# Minibinder mutations against an MPN domain-containing protein

The target is an MPN domain-containing protein from Pseudomonadota.

Target sequence: MNKSTRAAIERHALAEYPRECCGLVIREGRKEVYVPCRNTASTPSEHFRLAPEDFAAVEDLGQVLAVVHSHPDHPAAPSEADRVSCEASGLPWHILEVRKGDDEQVRPGDLVSFTPEGYQAH

Starting binder: RRRSRRERLRAIVVPDNLPSTITVHIYIYLKPGGRIIAEIVLTAKGPREIREMLAKVREIREWAAAQ

This is the structural model for those sequences.
Amino acid sequence: MNKSTRAAIERHALAEYPRECCGLVIREGRKEVYVPCRNTASTPSEHFRLAPEDFAAVEDLGQVLAVVHSHPDHPAAPSEADRVSCEASGLPWHILEVRKGDDEQVRPGDLVSFTPEGYQAH
Amino acid sequence: RRRSRRERLRAIVVPDNLPSTITVHIYIYLKPGGRIIAEIVLTAKGPREIREMLAKVREIREWAAAQ
């Protein structure tokens, strides 16, 4: 992941705080770019659901390389739901922690990356 | 058919992390243009059903890619 992609992910996660942000990393021509997507979950501070219309539109722009979402105020470690959805998607995922500090400032934290492990060794 | 070779089916698994029952939404759409043709919803509880669901999801993705 290049620096501009990381920076775009951080900006999106900060802008959406305390909601989970989500989006897609794509290869558009020779460039790797992050495309913000809508989180349509009914409980967006705790969960995400990437709008399927956004995914479809983004696929017309370039090859999807990864799924991204943020964890506001909890660690970037993937939950069981994250791991199952990652396997189902067949794509790498990135999770960025964003956290409000004691000084009330919201800052990006750890980024955790994981991939489908392959079903049943799959 | 020349027209069908230019339109490609895609199966997209909606990325989410919803917690209660593991549910996977698969949208079948035509590329280019993103015209959604169908939605497939699979639900699983517990490890056995999750493994079965993931196998079905893979089959659907592979079927769409072969079209």

All structures and changes in binding here come from computation, not experiment.

## P15→A/E52→D

P15→A/E52→D leaves predicted binding about the same. Binder loop residue P15 rests against target F48, L50, F55, V67 and W93, with a backbone hydrogen bond to L50, whereas alanine meets only target S85. Helix position 52 has no steady contact either way. The contacts do not explain this tolerance, and the starting binder remains the parent sequence.

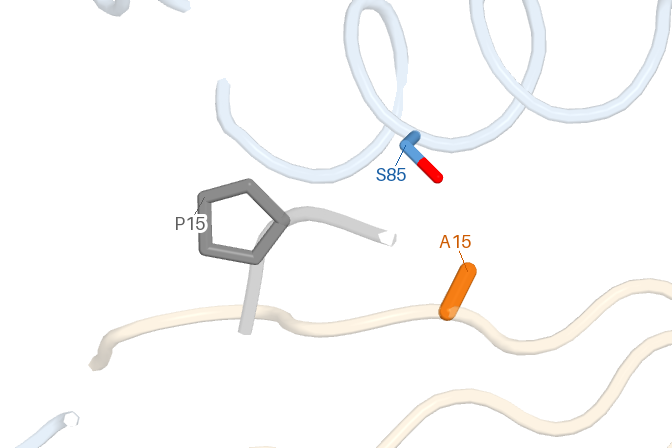
P15→A near target S85, with the old binder overlaid on the new pose (old side chain gray, new orange, target residues blue). Each close-up shows one of several predicted models, with close polar atoms joined by dashes; only those that persist from model to model count as bonds in the text.

## R10→A/R61→I

R10→A/R61→I is predicted to impair binding severely and is dropped. In the parent sequence, strand residue R10 grazes target E59, and helix residue R61 hydrogen-bonds to the backbone of target A88. The mutant cannot be placed reliably. Losing two positive charges may matter against this acidic surface, but neither mutation is isolated.

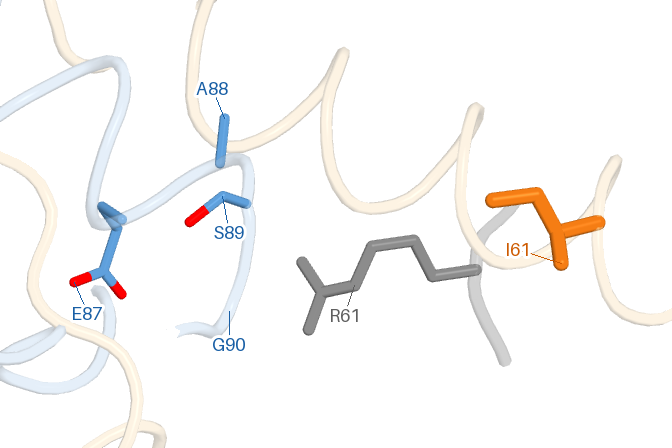
R61→I overlaid on the earlier pose, beside target E87, A88, S89 and G90.

## N17→P/R51→E

The predicted effect of N17→P/R51→E is neutral, so the parent sequence stays. Binder loop residue N17 hydrogen-bonds to target E20, F48, H69 and D82. Proline, lacking hydrogen-bond donors, instead leans on target H47. Helix position 51 touches target Y119 with either charge. New contacts from binder R10 and V13 may offset the losses.

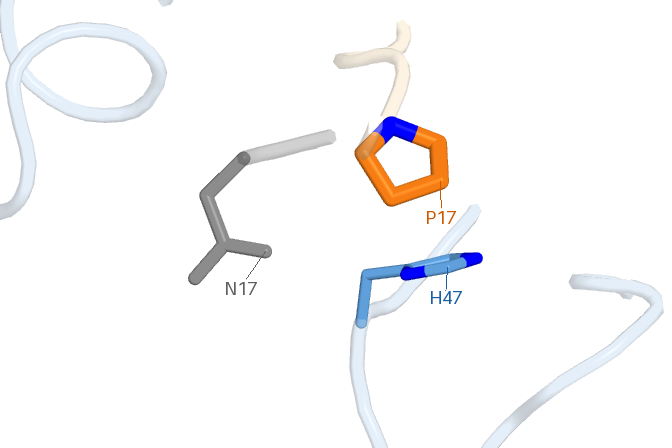
N17→P near target H47, with the old binder overlaid on the new pose.

## M53→I/R61→W

M53→I/R61→W is a comparable predicted binder and is not kept. Helix position 53 loses a marginal contact with target V84. At binder position 61, tryptophan lies against target A88 and S89, which may compensate for the arginine's lost hydrogen bond.

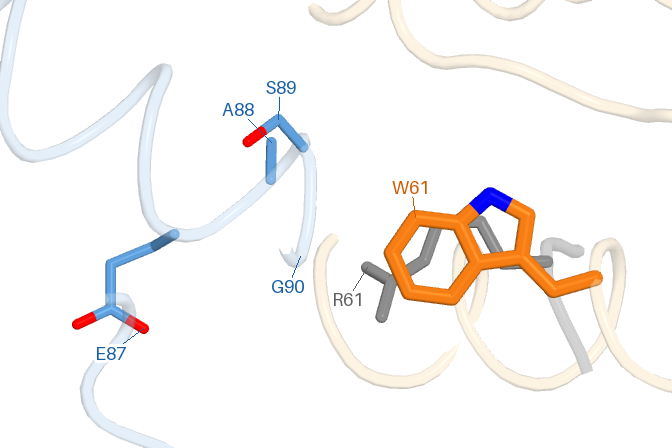
R61→W beside target E87, A88, S89 and G90.

## L18→G/K31→F

L18→G/K31→F is predicted to improve binding and becomes the parent sequence. In the binder loop, glycine largely gives up leucine's contact with target H47. On the second strand, F31 still touches target E59 but lacks lysine's hydrogen bond to its backbone. Binder V14 and H25 gain contacts with target L50 and R49, respectively. Glycine may let the loop settle differently, though either mutation could be responsible.

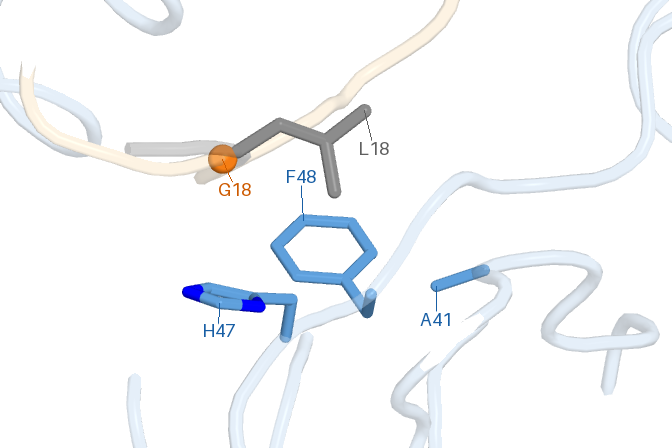
L18→G beside target A41, H47 and F48.

## D16→E/H25→D

D16→E/H25→D is a better predicted binder, and both mutations carry forward. On the second strand, D25 turns histidine's simple contact with target R49 into a salt bridge. Loop residue E16 stays against R49, and its backbone hydrogen-bonds to target S85. Added negative charge beside the arginine plausibly helps, although the mutations are not separated.

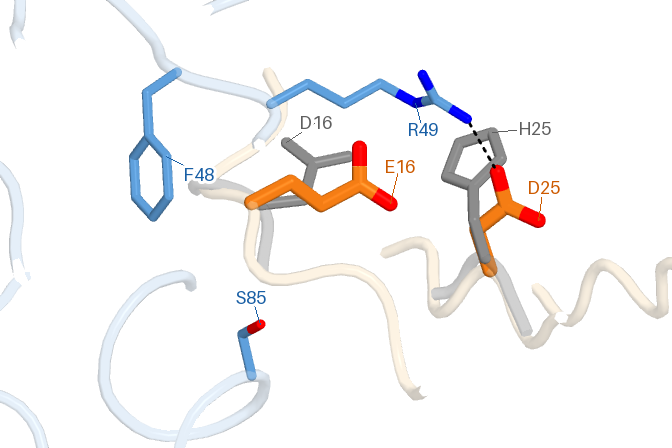
D16→E/H25→D with target F48, R49 and S85.

## V14→I/P15→V

The predicted effect of V14→I/P15→V is negative, and the parent sequence stands. Loop position 14 trades target P52 for L50 while keeping R49. Binder V15 leaves proline's hydrophobic site for target S85, and binder N17 loses its hydrogen bonds to target F48. The branched side chains may distort the loop.

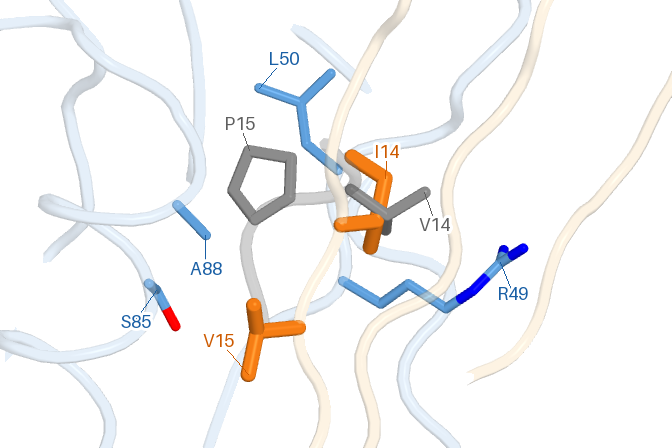
V14→I/P15→V near target R49, L50, S85 and A88, with the old binder overlaid on the new pose.

## V14→T/Y29→L

V14→T/Y29→L is a poorer predicted binder and is set aside. The more polar T14 keeps target R49 but loses P52. On the second strand, L29 still meets target A56 but has no hydroxyl to hydrogen-bond with E59. Either loss could explain the decline.

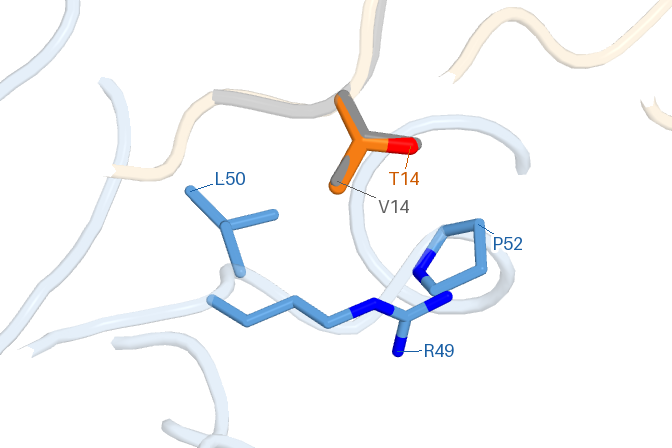
V14→T beside target R49, L50 and P52.

## P15→L/N17→L

P15→L/N17→L is predicted to impair binding and is not kept. Binder L15 moves from the hydrophobic site to target A81, V84 and S85. Binder L17 touches target H47 and A81, without asparagine's hydrogen bonds to F48, H69 and D82. The two leucines may be too bulky for the loop's original fit.

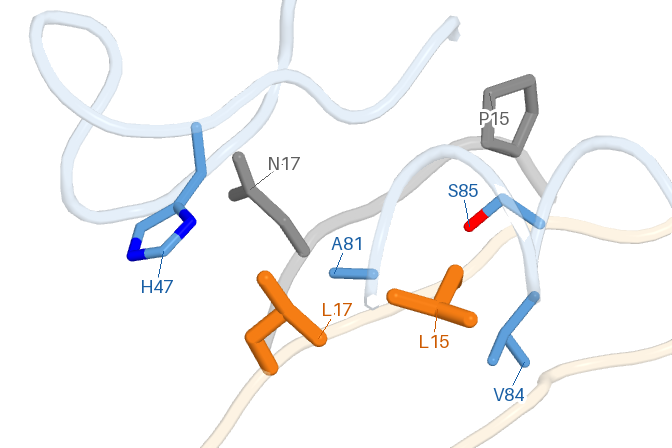
P15→L/N17→L near target H47, A81, V84 and S85, with the old binder overlaid on the new pose.

## V13→L/G18→W

V13→L/G18→W has a strongly negative predicted effect and is discarded. Strand position 13 keeps target A88 and S89, while loop residue W18 only brushes target S42 and A81. Binder V24 and L54 lose target A88 and V84, respectively. A bulky ring with little to rest on may strain the loop, but the contacts do not fully explain so large a drop.

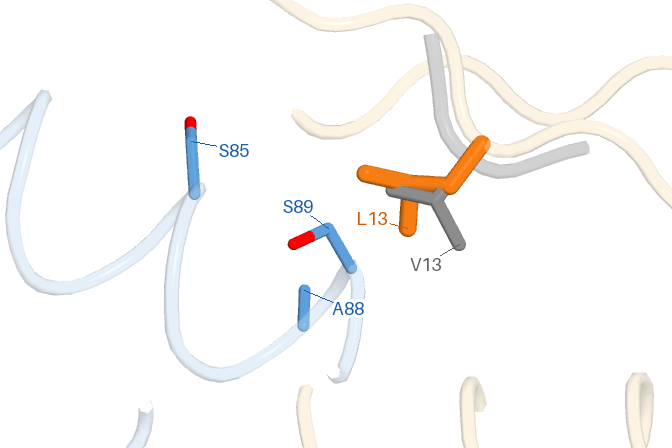
V13→L beside target S85, A88 and S89.

## V14→I/G18→S

With V14→I/G18→S, predicted binding is essentially unchanged, so the parent sequence stays. Binder I14 keeps target P52 but loses R49, and S18, like glycine, only skims target A81. The loop appears to tolerate isoleucine at 14 alongside a small residue at 18, which points toward P15→V as the liability in V14→I/P15→V.

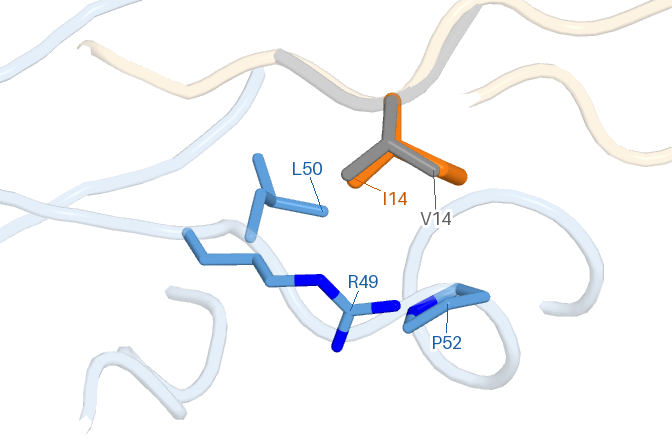
V14→I beside target R49, L50 and P52.

## V13→I/N17→V

The predicted effect of V13→I/N17→V is positive, making this mutant the parent sequence. Binder I13 retains target A88 and S89. Binder V17 keeps the backbone-to-backbone hydrogen bond with target F48 and exchanges asparagine's side-chain hydrogen bonds for packing against target F48, A81, D82 and W93. A compact nonpolar group seems to suit this partly aromatic site, though I13 may also contribute.

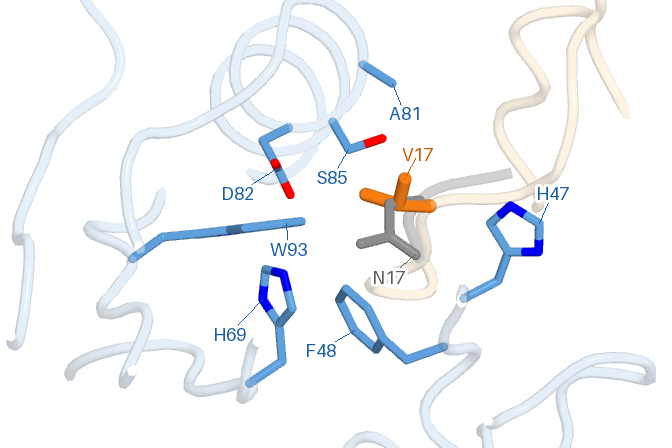
N17→V among target H47, F48, H69, A81, D82, S85 and W93.

## E16→R/L54→Q

E16→R/L54→Q is a far poorer predicted binder and is dropped. Loop residue R16 puts positive charge next to target R49. In the binder helix, L54 contacts target V84, E87, A88 and Y119, of which glutamine keeps only E87. Charge repulsion and lost hydrophobic packing are both plausible causes.

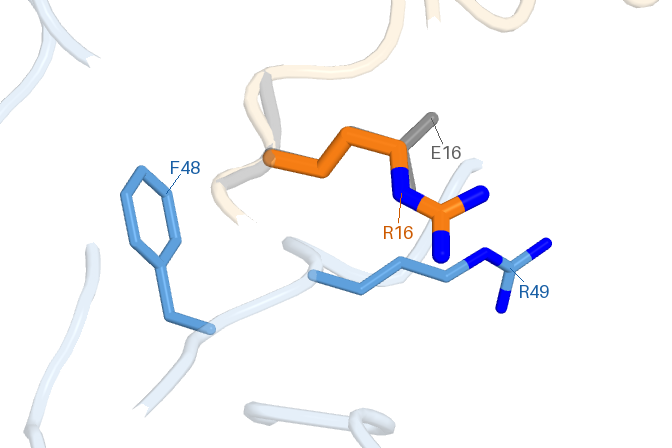
E16→R beside target F48 and R49.

## P19→R/L54→F

P19→R/L54→F is predicted to impair binding greatly, leaving the parent sequence in place. Binder F54 touches the same target residues as leucine, but R19 loses proline's contact with target H47. Binder P15 also parts from target L50 and F55. Proline's rigidity at 19 may hold the loop in shape, although a cost from the larger F54 cannot be excluded.

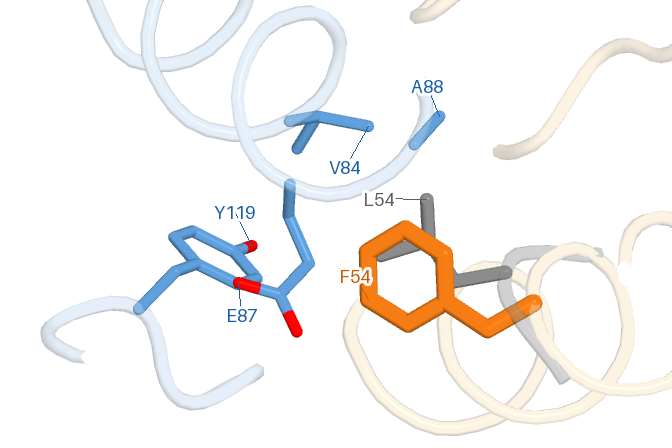
L54→F beside target V84, E87, A88 and Y119.

## I12→F/P19→R

The predicted effect of I12→F/P19→R is strongly negative, and neither mutation is kept. Strand position 12 moves from target F55 and A56 to L50. Again, binder R19 finds no steady partner and P15 loses target L50 and F55. The repetition casts suspicion on P19→R without isolating it.

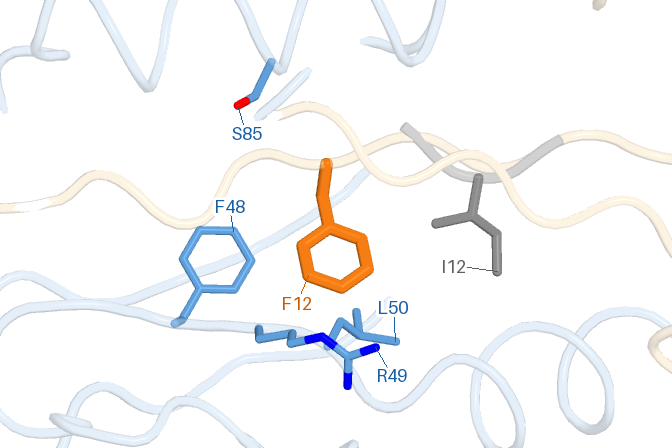
I12→F near target F48, R49, L50 and S85, with the old binder overlaid on the new pose.

## I22→T/I36→E

I22→T/I36→E is a much poorer predicted binder and is discarded. Strand residue I22 rests on target V84, and loop residue I36 on target P52 and E53. Neither polar replacement holds a contact. The binder shifts, and its P15 loses target L50 and F55. Lost nonpolar packing probably matters, and target E53 may repel the new glutamate.

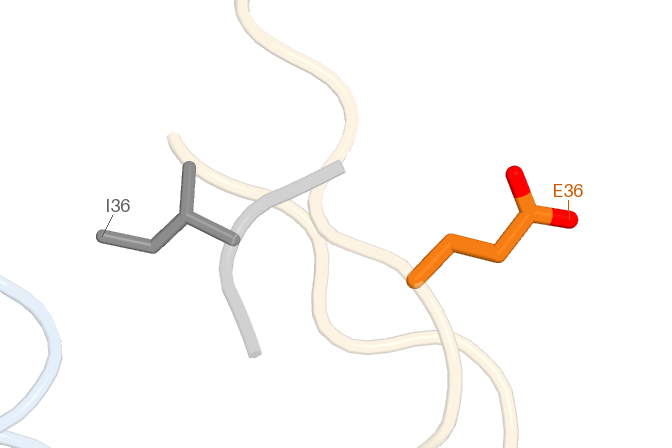
I36→E with the old binder overlaid on the new pose and no target residue near enough to draw.

## Final design: V13→I/D16→E/N17→V/L18→G/H25→D/K31→F

The best design overall is a far better predicted binder than the starting sequence, with a confidently modelled interface.

Final binder: RRRSRRERLRAIIVPEVGPSTITVDIYIYLFPGGRIIAEIVLTAKGPREIREMLAKVREIREWAAAQ

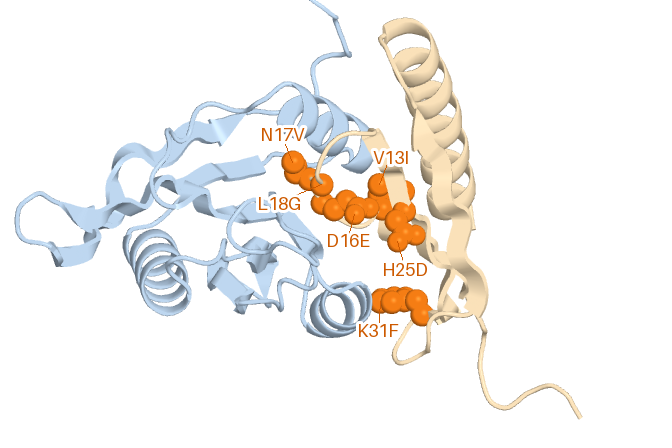
The final complex, with the target pale blue, the binder pale orange and side chains that differ from the start as orange spheres.

## What the predictions favor

The predictions favor a binder loop that sets compact nonpolar residues, P15 and V17, against target F48, L50, F55, V67 and W93, with backbone hydrogen bonds to F48 and L50. A nonpolar residue at binder position 14, a small one at 18 and proline at 19 appear to support this fit. Acidic E16 and D25 complement target R49.

Around the loop, aliphatic binder residues I13, I22 and L54 cover the target helix bearing V84 and A88. Binder I12, I36, Y29 and F31 line the target helix from P52 to E59, with the tyrosine hydrogen-bonding to E59. Binder R10 forms a salt bridge with target E59, and R61 hydrogen-bonds to the backbone of target A88.

Because the mutations come in pairs, individual liabilities are inferred. On the binder, the predictions argue against valine or leucine at 15, large aromatics at 12 or 18, arginine at 16 or 19, polar replacements at 14, 22, 36 or 54, and removing R10 and R61 together.